Researcher: Which surface of the YcfA-like protein does this antibody Fv cover?

The target is MSKLSICDSKTMIKILMLLGFKELRQKGSHKFFINDKGLTTVIPVHNEDLTRGLIRKILKDINITIDEYEKLKKSI

The starting design is VH: QVQLVQSGAEVKKPGSSVKVSCKASGGNFEKSIVSWVRQAPGQGLEYLGEVLPFYDDANYNKKFKGRVTITADKSTSTAYMELSSLRSEDTAVYYCAREVPFSEDLNRLDFYWGQGTMVTVSS VL: DVVMTQSPLSLPVTLGQPASISCRSSQSIKDSNGDTMLNWFQQRPGQSPRRLIYKVSNRDSGVPDRFSGSGSGTDFTLKISRVEAEDVGVYYCMQNVTDTDTFGQGTKLEIK

Predicted complex (target, then binder):
């Protein structure tokens, strides 16, 4: 079982783009993303690391496992 | 279907506070932007602020900074707006509005309004 | 704050004739995607507003095709090709790209 590692919002956005997500809407410092299946998530626009709690919420939103996330993160 | 139902009308004295609720149904409440907009009698629309329940994060119109507090309760899918230190010029209809991904259209968030809550401030 | 300025503020129109409402933003309202976040709302008498147009020119679901939006830069227009009695009300432009949403002053459309 892979251990959830942290990343920043830039890295998470790259992962979303690799998974076919597009930015649907920006409001202030928050970006809404959607894919062609209608899955959605919300990413803060900061250069800081995302909390593990937020990363778990995002992974649940986009329907990928921690293992899949860790593999995608390594490929960047 | 998305629906926003607001609490009932209020009559308040100057210097007091009012708290208006906005219960949302349909779509994922956490992925919403819930805004508050008011309209004084015979006047236009004025933005107060918003909350993003996903982050428990709020933004405020600087005009109202220090008097308005906007919150969300994810467990009840309800947003709240509290306006303090009420003045007669705060007499208005207060609307909640919601942007939320609900339709299959990938190019927009859908946009919905509550029915409005009349707040009357008089001595 | 972005100032949104509408003209005219009062618009009497004969039934069946076209109507046009202008809106100007005090600065760019493009988001990071390059989308211009200009919306038009209709408020019929005694009702809550409803969105007609988003991102300058896209009609919202259920909005009749007699409503159209256009514009570029900071200048925008809402057009009604043929005004009907049900179109009476106040029309607002609004930007929602910045932290603070801002509305135009409103244009009251009346049948004369």
């Amino acid at each position: 079982m892979s251990k959830l590692s942290i990343c920043d919002s830039k890295t998470m956005i790259k992962i979303l783009m690799l998974l076919g997500f597009k930015e649907l809407r920006q409001k202030g410092s928050h970006k809404f993303f959607i894919n062609d299946k209608g899955l959605t998530t919300v990413i803060p626009v900061h250069n800081e690391d995302l909390t593990r709690g937020l990363i778990r919420k995002i992974l649940k939103d986009i329907n990928i496992t921690i293992d899949e996330y860790e593999k995608l993160k390594k490929s960047i | 279907q998305v629906q926003l139902v607001q609490s009932g009308a209020e009559v308040k004295k100057p210097g007091s506070s009012v708290k208006v609720s906005c219960k949302a149904s349909g779509g994922n409440f956490e992925k919403s932007i819930v805004s508050w907009v008011r309209q004084a009698p015979g006047q236009g629309l004025e933005y107060l602020g918003e909350v993003l329940p996903f982050y428990d994060d709020a933004n405020y119109n600087k005009k109202f900074k220090g008097r308005v507090t906007i919150t969300a309760d994810k467990s009840t899918s309800t947003a709240y707006m509290e306006l303090s230190s009420l003045r007669s010029e705060d007499t208005a209809v207060y609307y909640c509005a919601r942007e939320v991904p609900f339709s299959e259209d990938l190019n927009r968030l859908d946009f919905y309004w509550g029915q409005g809550t009349m707040v009357t401030v008089s001595s | 704050d972005v100032v949104m300025t509408q003209s005219p503020l009062s618009l009497p129109v004969t039934l069946g004739q076209p109507a046009s409402i202008s809106c100007r933003s005090s600065q760019s309202i493009k988001d990071s995607n390059g989308d211009t976040m200009l919306n038009w709302f209709q408020q019929r008498p005694g009702q809550s507003p409803r969105r007609l147009i988003y991102k300058v020119s896209n009609r919202d679901s259920g909005v009749p095709d007699r409503f159209s939006g256009s514009g570029s830069g900071t200048d925008f227009t809402l057009k009604i090709s043929r005004v009907e009695a049900e179109d009476v009300g106040v029309y607002y432009c609004m930007q929602n790209v910045t932290d603070t949403d801002t509305f135009g002053q409103g244009t009251k459309l009346e049948i004369k």

Modeller: It covers several strands, a connecting loop and a neighbouring helical patch. All structures and effects here come from computation, not experiment. Residues are numbered sequentially along each chain, without an antibody scheme, and each variant is compared with the baseline, the best design so far.

Researcher: Heavy K31 forms a salt bridge with target D61, rests against T40 and T41, and hydrogen-bonds to the T40 backbone. Is K31R affinity-enhancing, affinity-reducing or affinity-neutral?

Modeller: Affinity-reducing, by prediction. Arginine keeps the salt bridge and touches target T40, but loses the hydrogen bond and T41 contact. Heavy E30 also loses its salt bridge to target K57. The broader arginine tip probably fits less well.

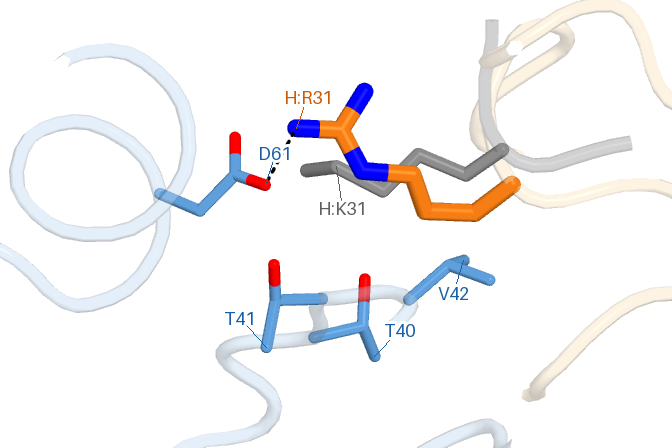
Heavy K31R near target T40 and D61, with the old side chain gray, the new one orange and target residues blue. These views use one predicted model apiece and draw its polar contacts as dashes; the text goes by what most predictions agree on, which may be fewer bonds.

Researcher: Light D101 makes a salt bridge with target K27. Does D101N impair binding?

Modeller: No, predicted binding improves, and this becomes the baseline. Asparagine hydrogen-bonds to target K27, while light D31 and S32 gain contacts with target Q26. Heavy E50 already pairs with that lysine, so a second negative charge may be unnecessary.

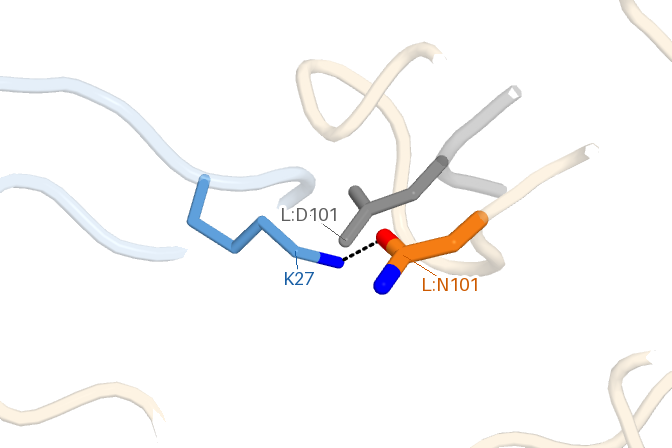
Light D101N beside target K27.

Researcher: Heavy F54 lies against target V42, L54, K57 and D61. Summarise the binding consequence of F54Q.

Modeller: Reduced binding is predicted. Glutamine retains a backbone hydrogen bond to target K57 and adds a hydrogen bond to D61, but the ring's packing disappears. A polar contact apparently cannot replace that nonpolar coverage.

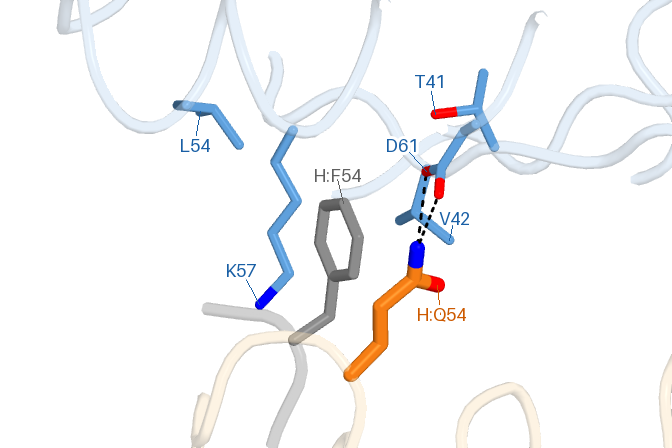
Heavy F54Q among target V42, L54, K57 and D61.

Researcher: Light N96 hydrogen-bonds through its backbone to target R25. Would you estimate that N96W strengthens, weakens or preserves binding?

Modeller: Preserves it, by this estimate, so the baseline stays. Tryptophan keeps the bond and leans on target R25. Elsewhere, heavy F102 and L106 gain contacts while heavy F54 and light D31 and D99 lose some, perhaps cancelling any benefit.

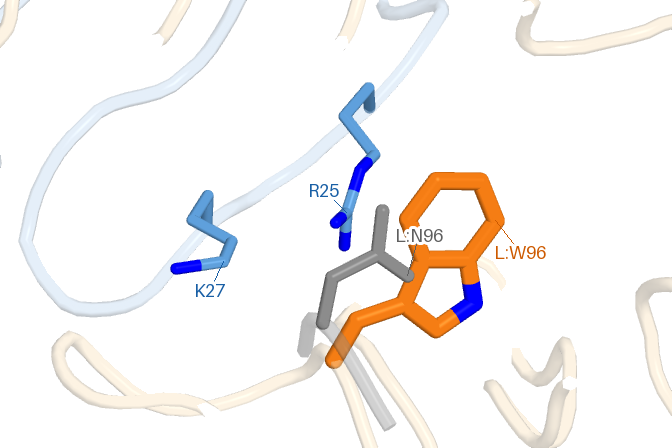
Light N96W near target R25 and K27.

Researcher: Light D31 hydrogen-bonds to the backbone of target Q26. Is D31W good or bad for binding?

Modeller: Bad; predicted binding drops sharply. Tryptophan lies against target R25 and Q26 without that bond, and light S32 loses its hydrogen bond to target E23 and its packing against Q26. The bulky ring probably disrupts a small polar network.

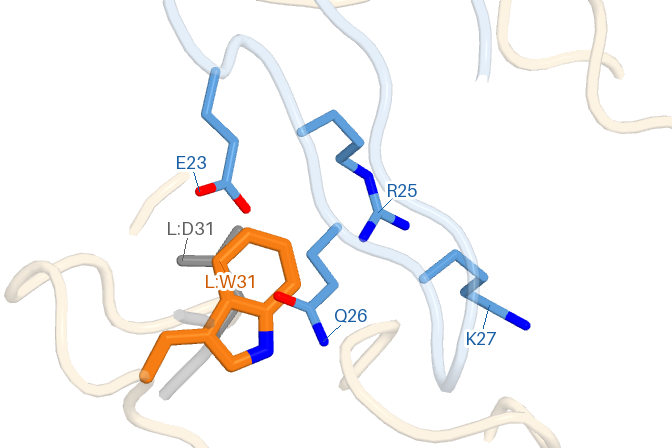
Light D31W near target E23, R25 and Q26.

Researcher: The backbones of light N96 and T98 hydrogen-bond to target R25 and K27, respectively. How would you describe the impact of N96Q with T98W?

Modeller: Strongly negative, in the prediction. Both bonds survive and glutamine touches target R25, but light D99 loses contacts with target G28 and S29, and light S32 no longer packs against target Q26. The light loop may be displaced, though neither substitution can be blamed alone.

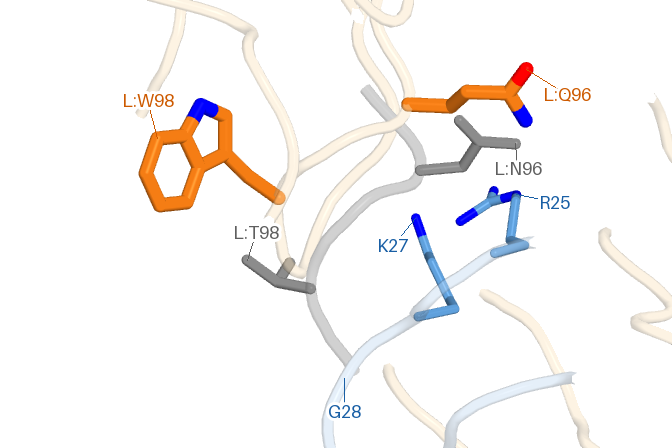
Light N96Q and T98W beside target R25, K27 and G28.

Researcher: Heavy Y55 touches target H30, V42, P44 and L54, and hydrogen-bonds to the V42 backbone. How would you categorise Y55L?

Modeller: Affinity-enhancing, as modelled, so it joins the baseline. Leucine gives up target V42 but keeps H30, P44 and L54, while heavy F102 gains contact with target F33. A smaller hydrophobic side chain seems sufficient here, without the tyrosine's hydrogen bond.

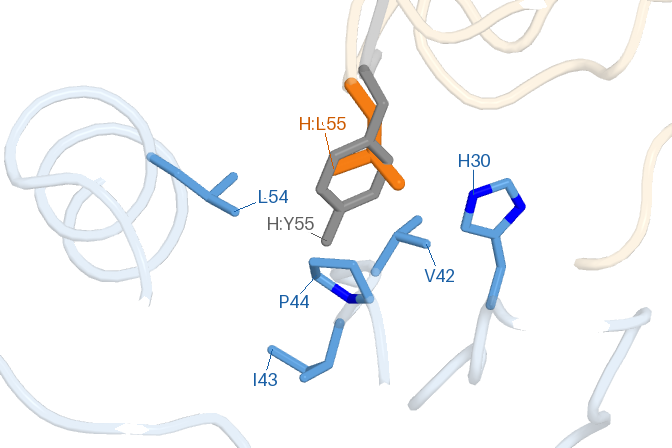
Heavy Y55L among target H30, V42, P44 and L54.

Researcher: Heavy D105 and L109, in CDR-H3, have no consistent target contact in this baseline. Does D105N with L109S impair binding?

Modeller: No, computed binding improves, and both are carried forward. The asparagine still has no stable partner, and the serine only grazes target R25. These contacts do not explain the gain, and the two contributions cannot be separated.

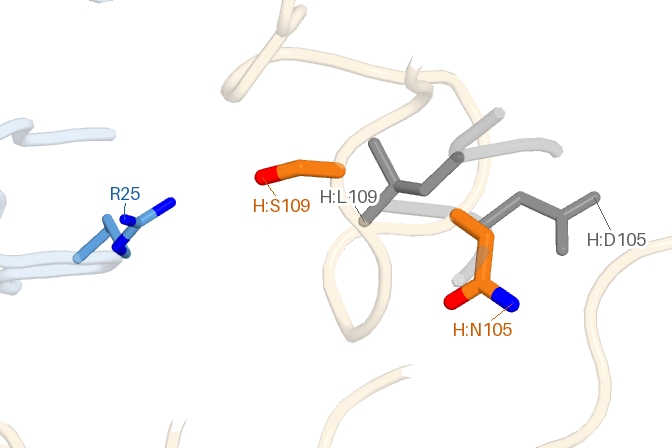
Heavy D105N and L109S with target R25, the old binder overlaid on the new pose.

Researcher: Light V97 shares a backbone-to-backbone hydrogen bond with target G28. What is the binding consequence of V97G?

Modeller: Essentially unaltered binding is expected, so valine stays. Glycine makes the same bond, suggesting that the side chain contributes little.

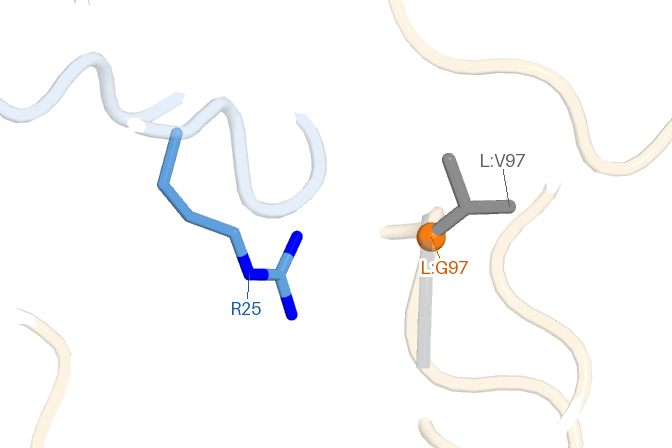
Light V97G with target R25.

Researcher: And your best estimate for light V97H, at that same backbone contact with target G28?

Modeller: Binding is preserved, by this estimate, and the baseline is unchanged. The bond persists, although light S32 loses packing against target Q26. A main-chain interaction would explain why both smaller and larger residues are tolerated.

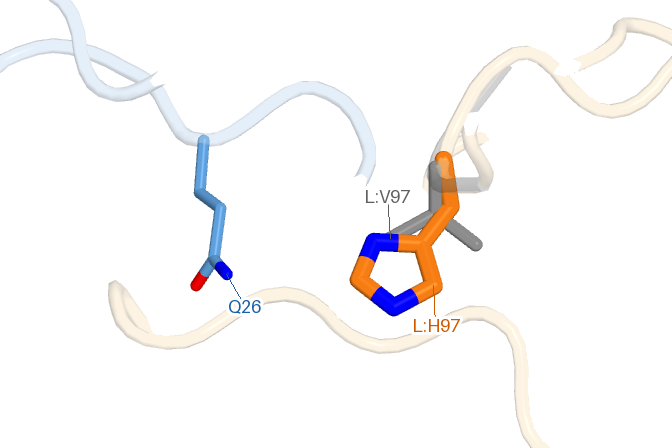
Light V97H with target Q26.

Researcher: Heavy I33 touches target K27 and F32, while light S32 hydrogen-bonds to target E23 and Q26. Is heavy I33V with light S32G good or bad for binding?

Modeller: Neither, really. Predicted binding holds steady, and the pair is not adopted. Valine keeps only target K27, and glycine merely brushes Q26, with both hydrogen bonds gone. The lost contacts may be dispensable, though the pairing could hide opposing effects.

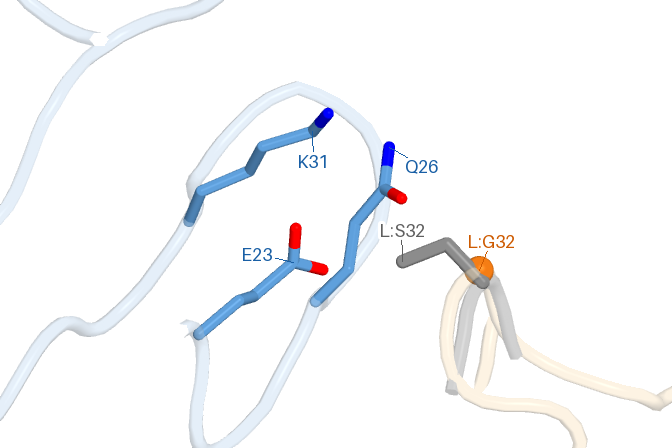
Light S32G near target E23, Q26 and K31.

Researcher: Heavy L52 sits against target H30 and F32. How would you describe the impact of L52F?

Modeller: Most likely negligible, according to the prediction, so leucine remains. Phenylalanine keeps both contacts and reaches target K27. Heavy K31, L55 and P101 gain packing while heavy D57 and light S32 lose some, so the ring seems to fit without net benefit.

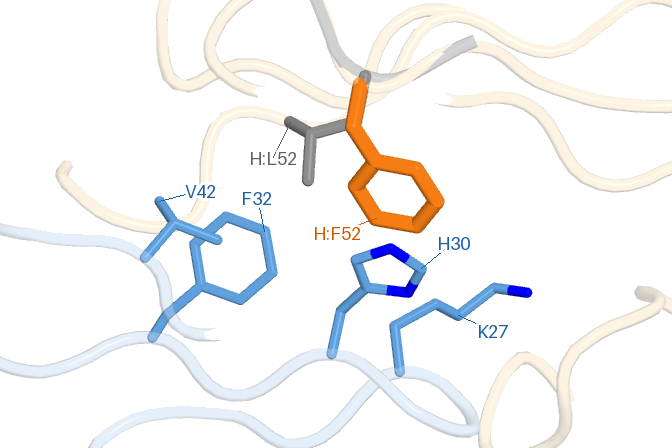
Heavy L52F among target K27, H30 and F32.

Researcher: Light N101 hydrogen-bonds to target K27. Which affinity category does N101H fall into?

Modeller: Affinity-reducing, by a large predicted margin. Histidine touches target K27 without the hydrogen bond, and heavy D57 loses packing against target H30. Aspartate and asparagine can both offer the lysine an oxygen, whereas the larger ring probably cannot align with it.

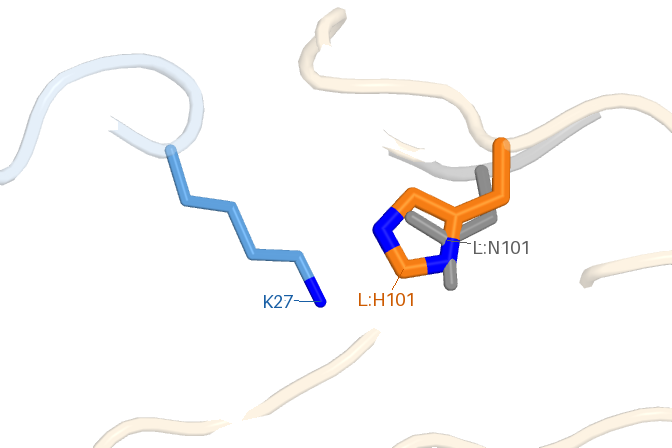
Light N101H beside target K27.

Researcher: Heavy E50 forms a salt bridge with target K27, and heavy F102 covers target L24, F32, F33 and T40. Does E50G with F102L impair binding?

Modeller: Yes, modelled binding is impaired. Glycine has no lasting contact, leucine retains only target L24, and heavy K31 loses a hydrogen bond to target T40. Losing the charge pair, the aromatic coverage or both could account for the decline.

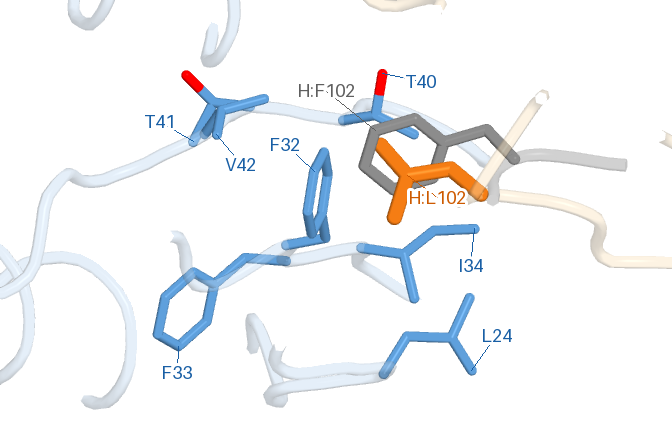
Heavy F102L among target L24, F32, F33 and T40.

Researcher: Heavy F54 still covers target V42, L54, K57 and D61. Summarise the consequence of F54N.

Modeller: Reduced binding, as computed. Asparagine hydrogen-bonds to target K57 and D61 but loses the packing, and neighbouring heavy L55 loses contact with target L54. As with glutamine, the likely lesson is that this patch prefers a large nonpolar surface.

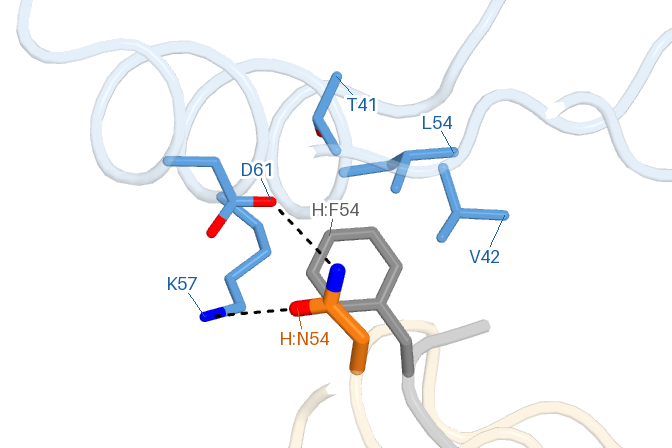
Heavy F54N among target V42, L54, K57 and D61.

Researcher: Which design ranks highest overall?

Modeller: The one carrying light D101N and heavy Y55L, D105N and L109S. Its predicted binding is far better than the starting design's, and its interface is modelled with confidence.

Its sequence is VH: QVQLVQSGAEVKKPGSSVKVSCKASGGNFEKSIVSWVRQAPGQGLEYLGEVLPFLDDANYNKKFKGRVTITADKSTSTAYMELSSLRSEDTAVYYCAREVPFSENLNRSDFYWGQGTMVTVSS VL: DVVMTQSPLSLPVTLGQPASISCRSSQSIKDSNGDTMLNWFQQRPGQSPRRLIYKVSNRDSGVPDRFSGSGSGTDFTLKISRVEAEDVGVYYCMQNVTDTNTFGQGTKLEIK

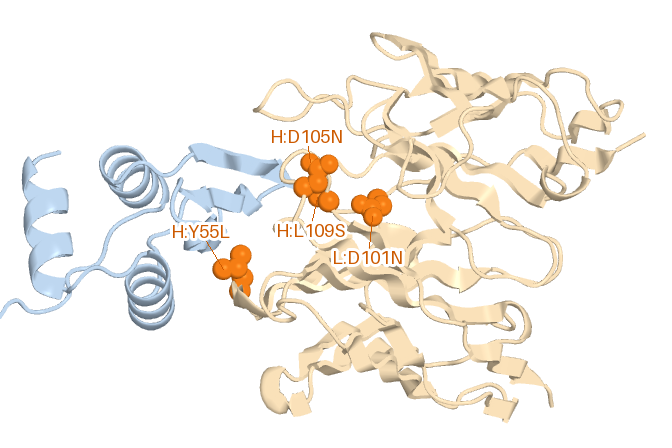
The whole final complex, with the target pale blue, the binder pale orange and side chains that differ from the start as orange spheres.

Researcher: What does this target want from a binder?

Modeller: The predictions favor nonpolar packing from CDR-H2: phenylalanine at heavy 54 against target V42 and the helical patch, leucine over tyrosine at heavy 55, and either leucine or phenylalanine at heavy 52. At heavy 31 they prefer lysine to arginine, linking target D61 and the T40 backbone.

Around target Q26 and K27, they favor compact polar side chains: aspartate over tryptophan at light 31, and asparagine over aspartate or histidine at light 101. Heavy E50 with F102, and heavy N105 with S109, are also favored, though the evidence covers them only as pairs.

Light 96 to 98 hold the target mainly through their backbone, and the single substitutions at 96 and 97 change little. The changes to avoid, by these predictions, are polar amides at heavy 54, bulky rings at light 31 or 101, and light N96Q combined with T98W.